# Shaping a nanobody for an HPr domain surface

A binder at this site has to cover greasy side chains while accommodating the charged ones beside them. The surface is mostly helical, with an arginine, a glutamate and a lysine set among small and aliphatic residues. It belongs to an HPr domain-containing protein from Desulfobulbaceae bacterium A2.

Target sequence: MREERCLTVCNARGVHCRVATCLKEIADAYPGTISLVTGDQEACCDSVLAVLGLGLERGVQVTVRAEGADVSKVLDAVSTLLAMEQDP

Starting nanobody (VHH): QVQLVESGGGVVQPGRSLRLSCAASGSTSSISTMGWYRQAPGKQRELVASIIVATGYTNYADSVKGRFTISRDNSKNTMYLQMNSLKPEDTAVYYCYADTFVEEGGIVVGTYKYWGQGTQVTVSS

All structures and binding changes here were computed by a model, and none was measured. Numbering is sequential along each chain and follows no antibody scheme.

Initially, the binder's CDR1 hydrogen-bonded to target E25, CDR2 covered a largely nonpolar stretch including I26, A77 and L81, and CDR3 lay around R18. Each mutant was made from, and compared with, the best design so far, called the incumbent.

## D to A at position 99

Predicted binding by the mutant with D to A at position 99 trailed that of the incumbent. In CDR3, D99 had held its negative charge near target E25. Alanine removed that repulsion but made no steady contact, suggesting that a polar group here had some value despite the charge.

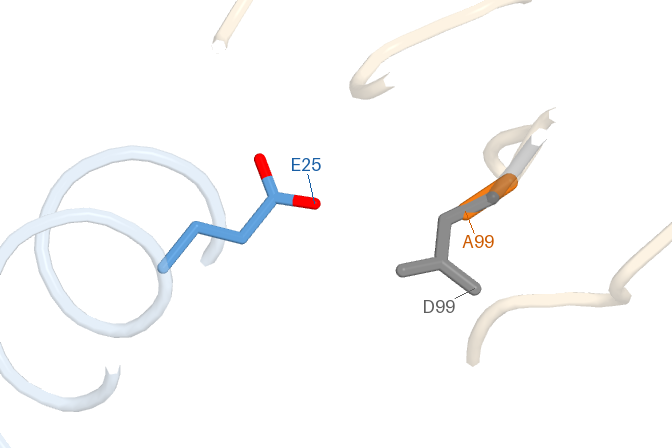
D to A at position 99 near target E25, with the old side chain gray, the new one orange and the target's residues blue. In every panel, a dashed line is a polar contact in that particular model; the description keeps to bonds found in a majority of the models.

## Y to I at position 57

The model suggested that Y to I at position 57 severely hindered recognition of the target. The CDR2 tyrosine had rested against target A29, K73, V74 and A77. With isoleucine, the binder could not be placed reliably, so hydrophobicity alone apparently could not replace the broad ring.

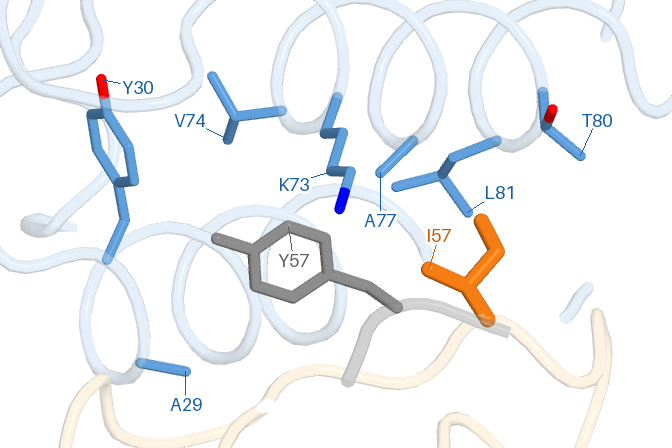
Y to I at position 57, with target A29, K73, V74 and A77 among the residues drawn.

## Y to Q at position 57

With Y to Q at position 57, the binder's modelled hold was far weaker, and its placement was again uncertain. Glutamine can hydrogen-bond as tyrosine does, but probably offered too little nonpolar surface for target A29, V74 and A77.

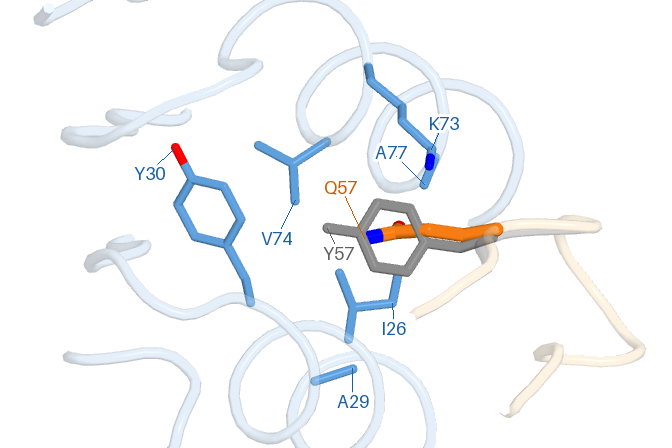
Y to Q at position 57, laid onto the earlier pose near target A29, K73, V74 and A77.

## S to I at position 29

Predicted affinity went down with S to I at position 29. Serine and isoleucine alike only grazed target R18 from this CDR1 position, so the contacts did not explain the loss.

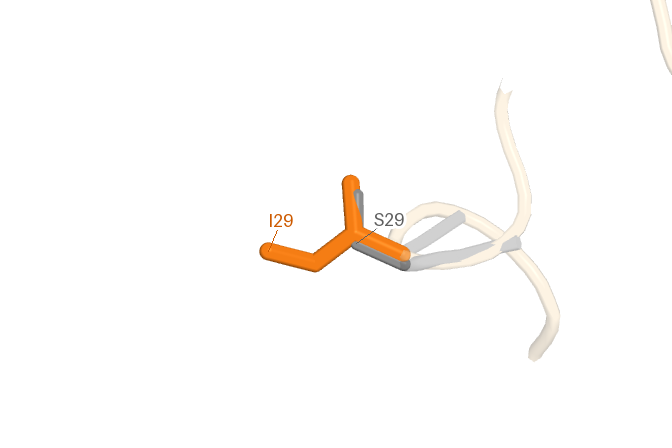
S to I at position 29, with no target residue close enough to draw.

## E to R at position 103

Against the incumbent, E to R at position 103 was predicted to bind far more weakly. E103 in CDR3 had formed a salt bridge with target R18, and the mutant yielded no trustworthy binding mode. Reversing the charge presumably turned an attraction into a repulsion.

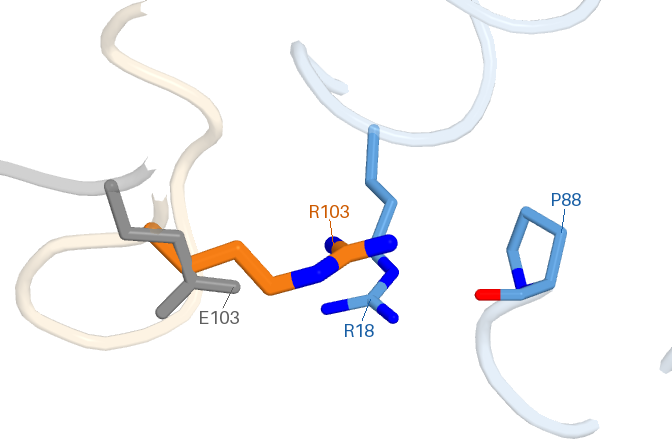
E to R at position 103, laid onto the earlier pose with target R18 and P88.

## S to D at position 29

With S to D at position 29, computed binding came out about equal to the incumbent's, and serine stayed. A glancing contact with target R18 became a hydrogen bond, but it came from the binder's backbone. The new carboxylate formed no salt bridge.

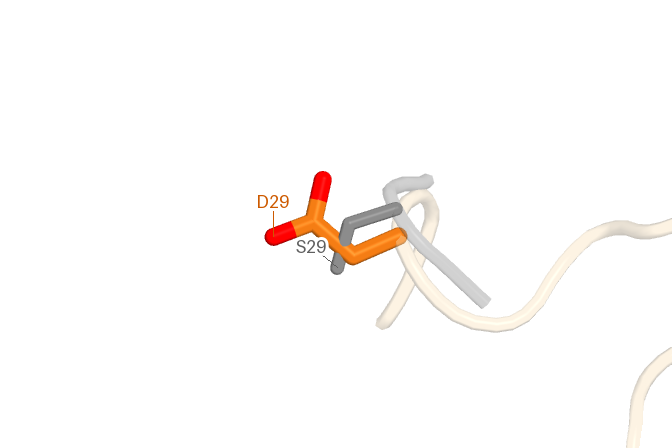
S to D at position 29, with no target residue within drawing range.

## V to Q at position 108

Predicted binding by the mutant with V to Q at position 108 resembled that of the incumbent, which was retained. The CDR3 valine had lain against target C17, R18 and T21, whereas glutamine merely brushed C17. Those contacts evidently contributed little.

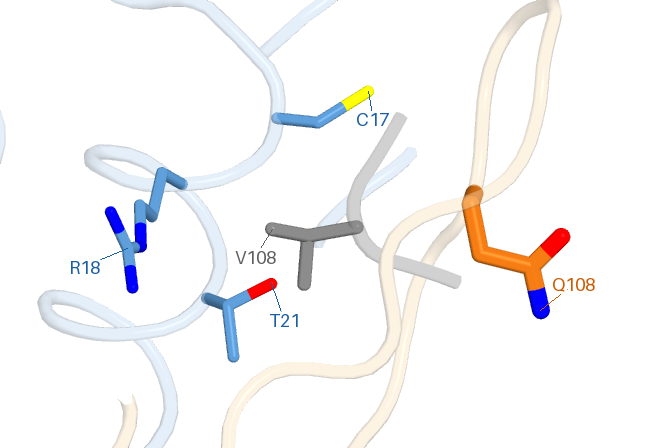
V to Q at position 108, beside target C17, R18 and T21.

## F to V at position 101

The model suggested that F to V at position 101 hindered recognition. The CDR3 ring had spanned target R18, T21 and C22. Valine touched only R18, adding a backbone hydrogen bond to it.

Elsewhere in the binder, E103 settled against R18 and D99 no longer sat near E25, but I107 lost C17 and V108 lost R18. The ring may have supported the loop as well as covering the target.

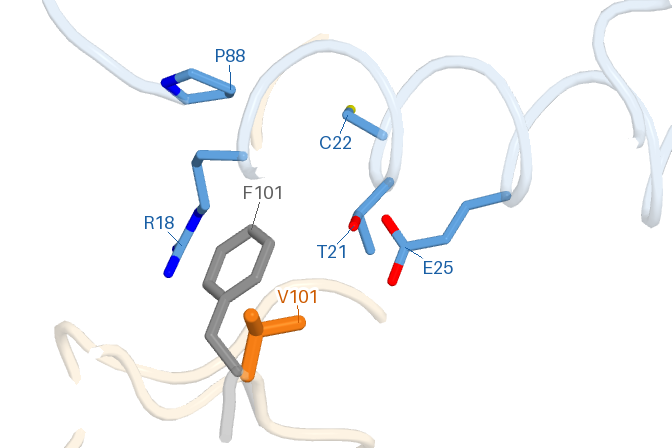
F to V at position 101, with target R18, T21, C22, E25 and P88.

## T to I at position 58

With T to I at position 58, the binder's modelled hold was essentially unchanged, and threonine stayed. This CDR2 residue had hydrogen-bonded to target K73 through both backbone and side chain. Isoleucine kept only the backbone bond, so the hydroxyl appeared dispensable.

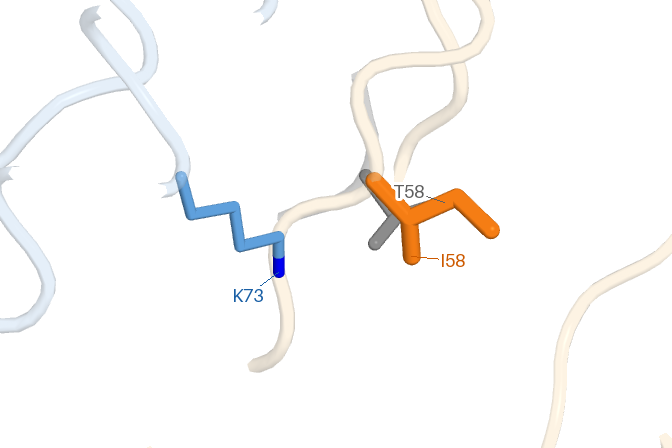
T to I at position 58, next to target K73.

## A to W at position 54

Predicted affinity fell sharply with A to W at position 54. The CDR2 alanine had nestled against target M84 and P88. Tryptophan touched both and reached D87 too, but its bulk probably strained a space suited to a methyl group.

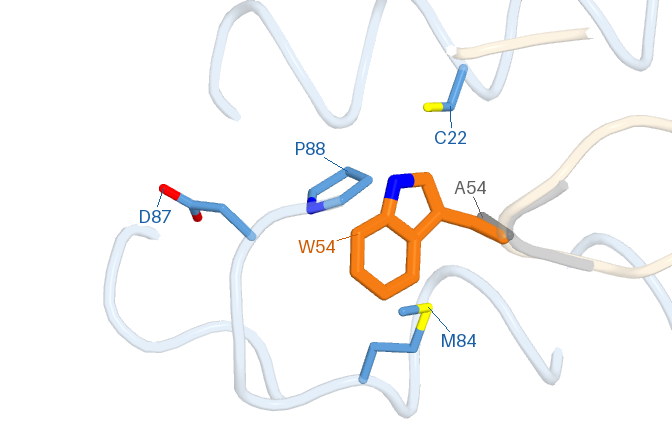
A to W at position 54, with target C22, M84, D87 and P88.

## F to I at position 101

Against the incumbent, F to I at position 101 was predicted to be weaker. Isoleucine touched target T21 and made a backbone hydrogen bond to R18, but lacked the ring's coverage of R18 and C22. As with valine, binder E103 gained packing against R18 while I107 lost C17 and V108 lost R18. Neither branched side chain seemed able to stand in for a flat ring.

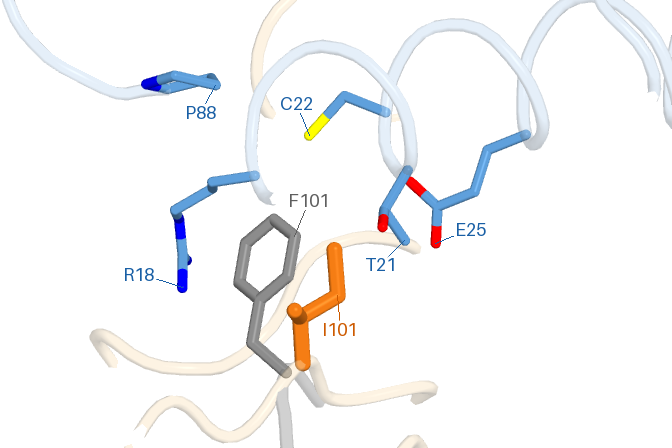
F to I at position 101, with target R18, T21, C22, E25 and P88.

## Y to W at position 57

With Y to W at position 57, computed binding came out far weaker than the incumbent's, and no dependable placement emerged. Aromatic character was not enough. Together with the isoleucine and glutamine mutants, this suggested that the surface around target A29, K73, V74 and A77 suited tyrosine's particular shape.

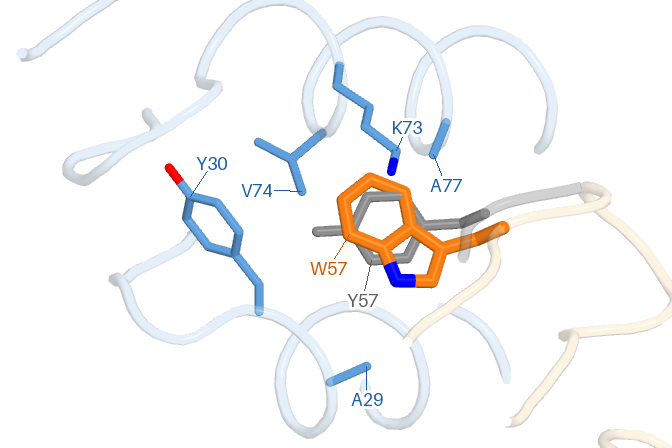
Y to W at position 57, with target A29, Y30, K73, V74 and A77.

## T to Y at position 33

Predicted binding by the mutant with T to Y at position 33 trailed far behind the incumbent's. T33 in CDR1 had hydrogen-bonded to target E25. The binder now docked differently, with tyrosine against target T80 and M84, probably because the ring could not fit beside E25.

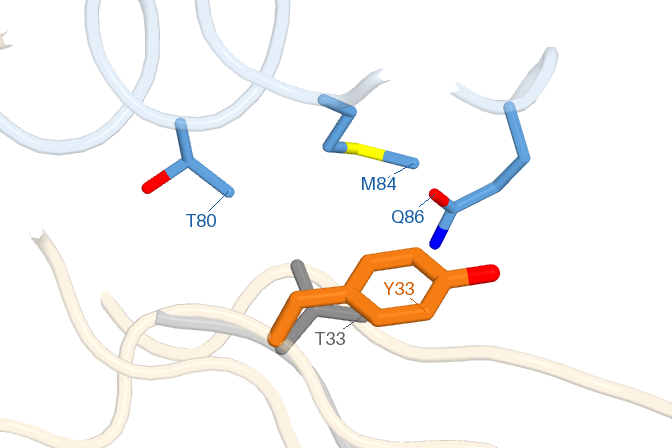
T to Y at position 33, with the old binder laid onto the new pose near target T80, M84 and Q86.

## T to V at position 55

The model suggested that T to V at position 55 enhanced recognition, and this mutant became the incumbent. The CDR2 threonine had touched target A77 and L81. Valine kept those and added I26 and T80, although binder F101 lost C22. Valine is shaped like threonine with a methyl in place of the hydroxyl, which likely suited this nonpolar patch better.

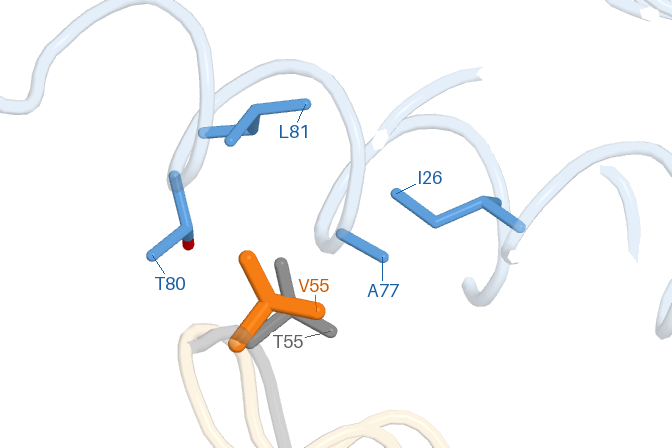
T to V at position 55, among target I26, A77, T80 and L81.

## S to I at position 29, with V55

When S to I at position 29 was made on the V55 incumbent, the modelled hold was weaker. A backbone hydrogen bond to target R18 replaced serine's faint contact. Aspartate had made that bond without a loss, so the cost may have come from leaving a greasy side chain exposed.

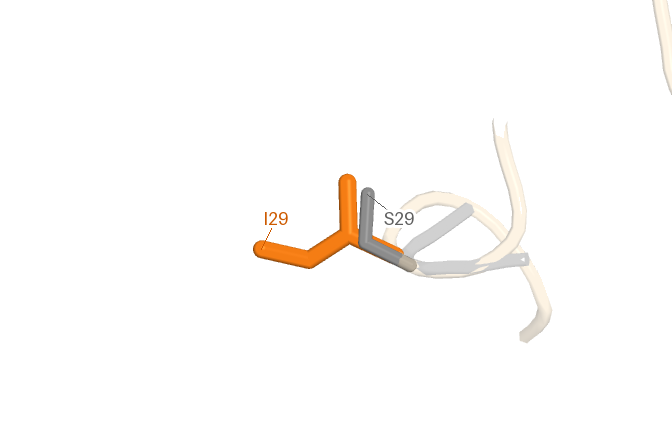
S to I at position 29, with no target residue near enough to appear.

## T to S at position 33

Predicted affinity went up with T to S at position 33, and the mutation was carried forward alongside V55. Both residues hydrogen-bonded to target E25, so the contacts did not account for the gain. Shedding a methyl may have eased a tight spot, consistent with the tyrosine result.

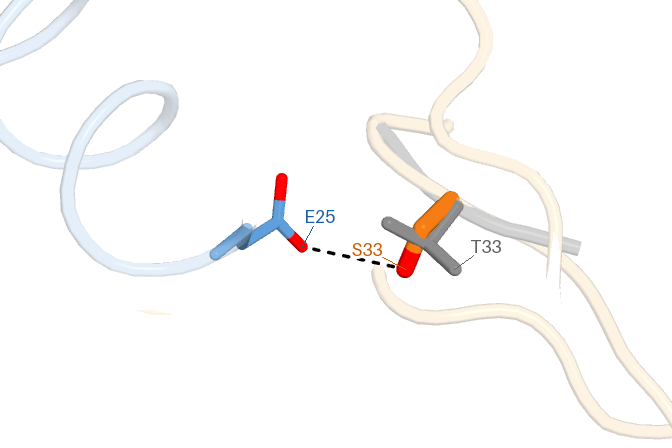
T to S at position 33, beside target E25.

## S to K at position 32

Against the incumbent, S to K at position 32 was predicted to be about equivalent, and serine stayed. In CDR1, lysine exchanged serine's hydrogen bond to target E25 for a salt bridge and also lay along T21 and C22.

Binder Y57 gained I26 and F101 regained C22, but V55 lost I26 and A77, and Y57 lost A29. The gains and losses plausibly cancelled.

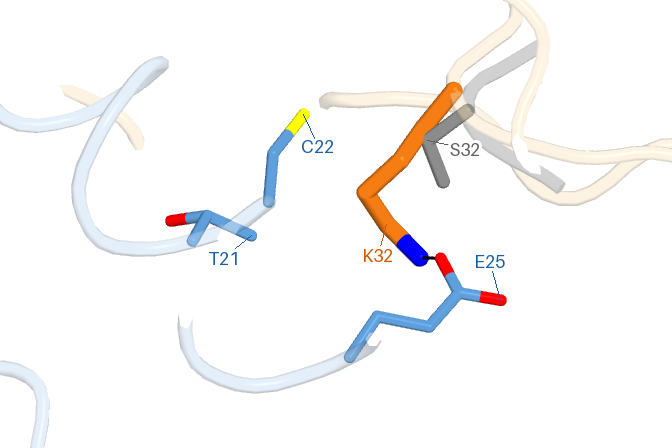
S to K at position 32, with target T21, C22 and E25.

## D to N at position 99

With D to N at position 99, computed binding came out stronger than the incumbent's, and the mutation was kept. Aspartate had faced target E25 with a like charge, whereas asparagine hydrogen-bonded to it. Alanine had also removed the charge yet fared worse, so the gain probably depended on supplying a neutral donor of similar size.

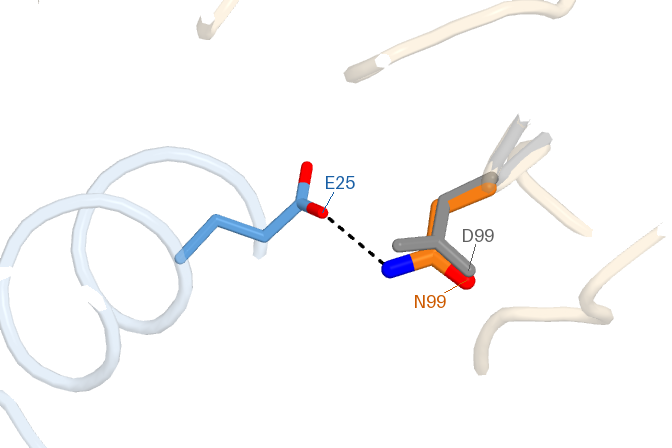
D to N at position 99, beside target E25.

## The resulting design

The best design combined T to S at position 33, T to V at position 55 and D to N at position 99. Its interface was modelled with confidence, and its predicted binding far exceeded that of the start.

Final sequence: QVQLVESGGGVVQPGRSLRLSCAASGSTSSISSMGWYRQAPGKQRELVASIIVAVGYTNYADSVKGRFTISRDNSKNTMYLQMNSLKPEDTAVYYCYANTFVEEGGIVVGTYKYWGQGTQVTVSS

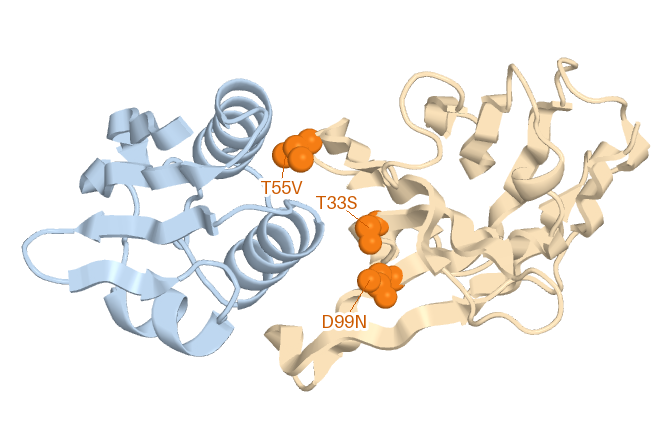
The final complex, with the target pale blue, the binder pale orange and the mutated side chains as orange spheres.

## What the target wants from a binder

Around target E25, the predictions favored compact, neutral hydrogen-bond donors: serine at binder position 33 and asparagine at 99, with lysine no better than serine at 32. In CDR2, they favored valine at 55 for the target's I26, A77, T80 and L81 patch, tyrosine at 57, and a small residue at 54. Near target R18, they favored a phenyl ring at 101 and a negative charge at 103. Binder positions 58 and 108 tolerated the substitutions tried.

The predictions argued against bulky rings at 33 or 54, any tested replacement of Y57, branched aliphatics at 101, a positive charge at 103, alanine at 99 and isoleucine at 29. Overall, they favored matching each patch's polarity with little change in side-chain size.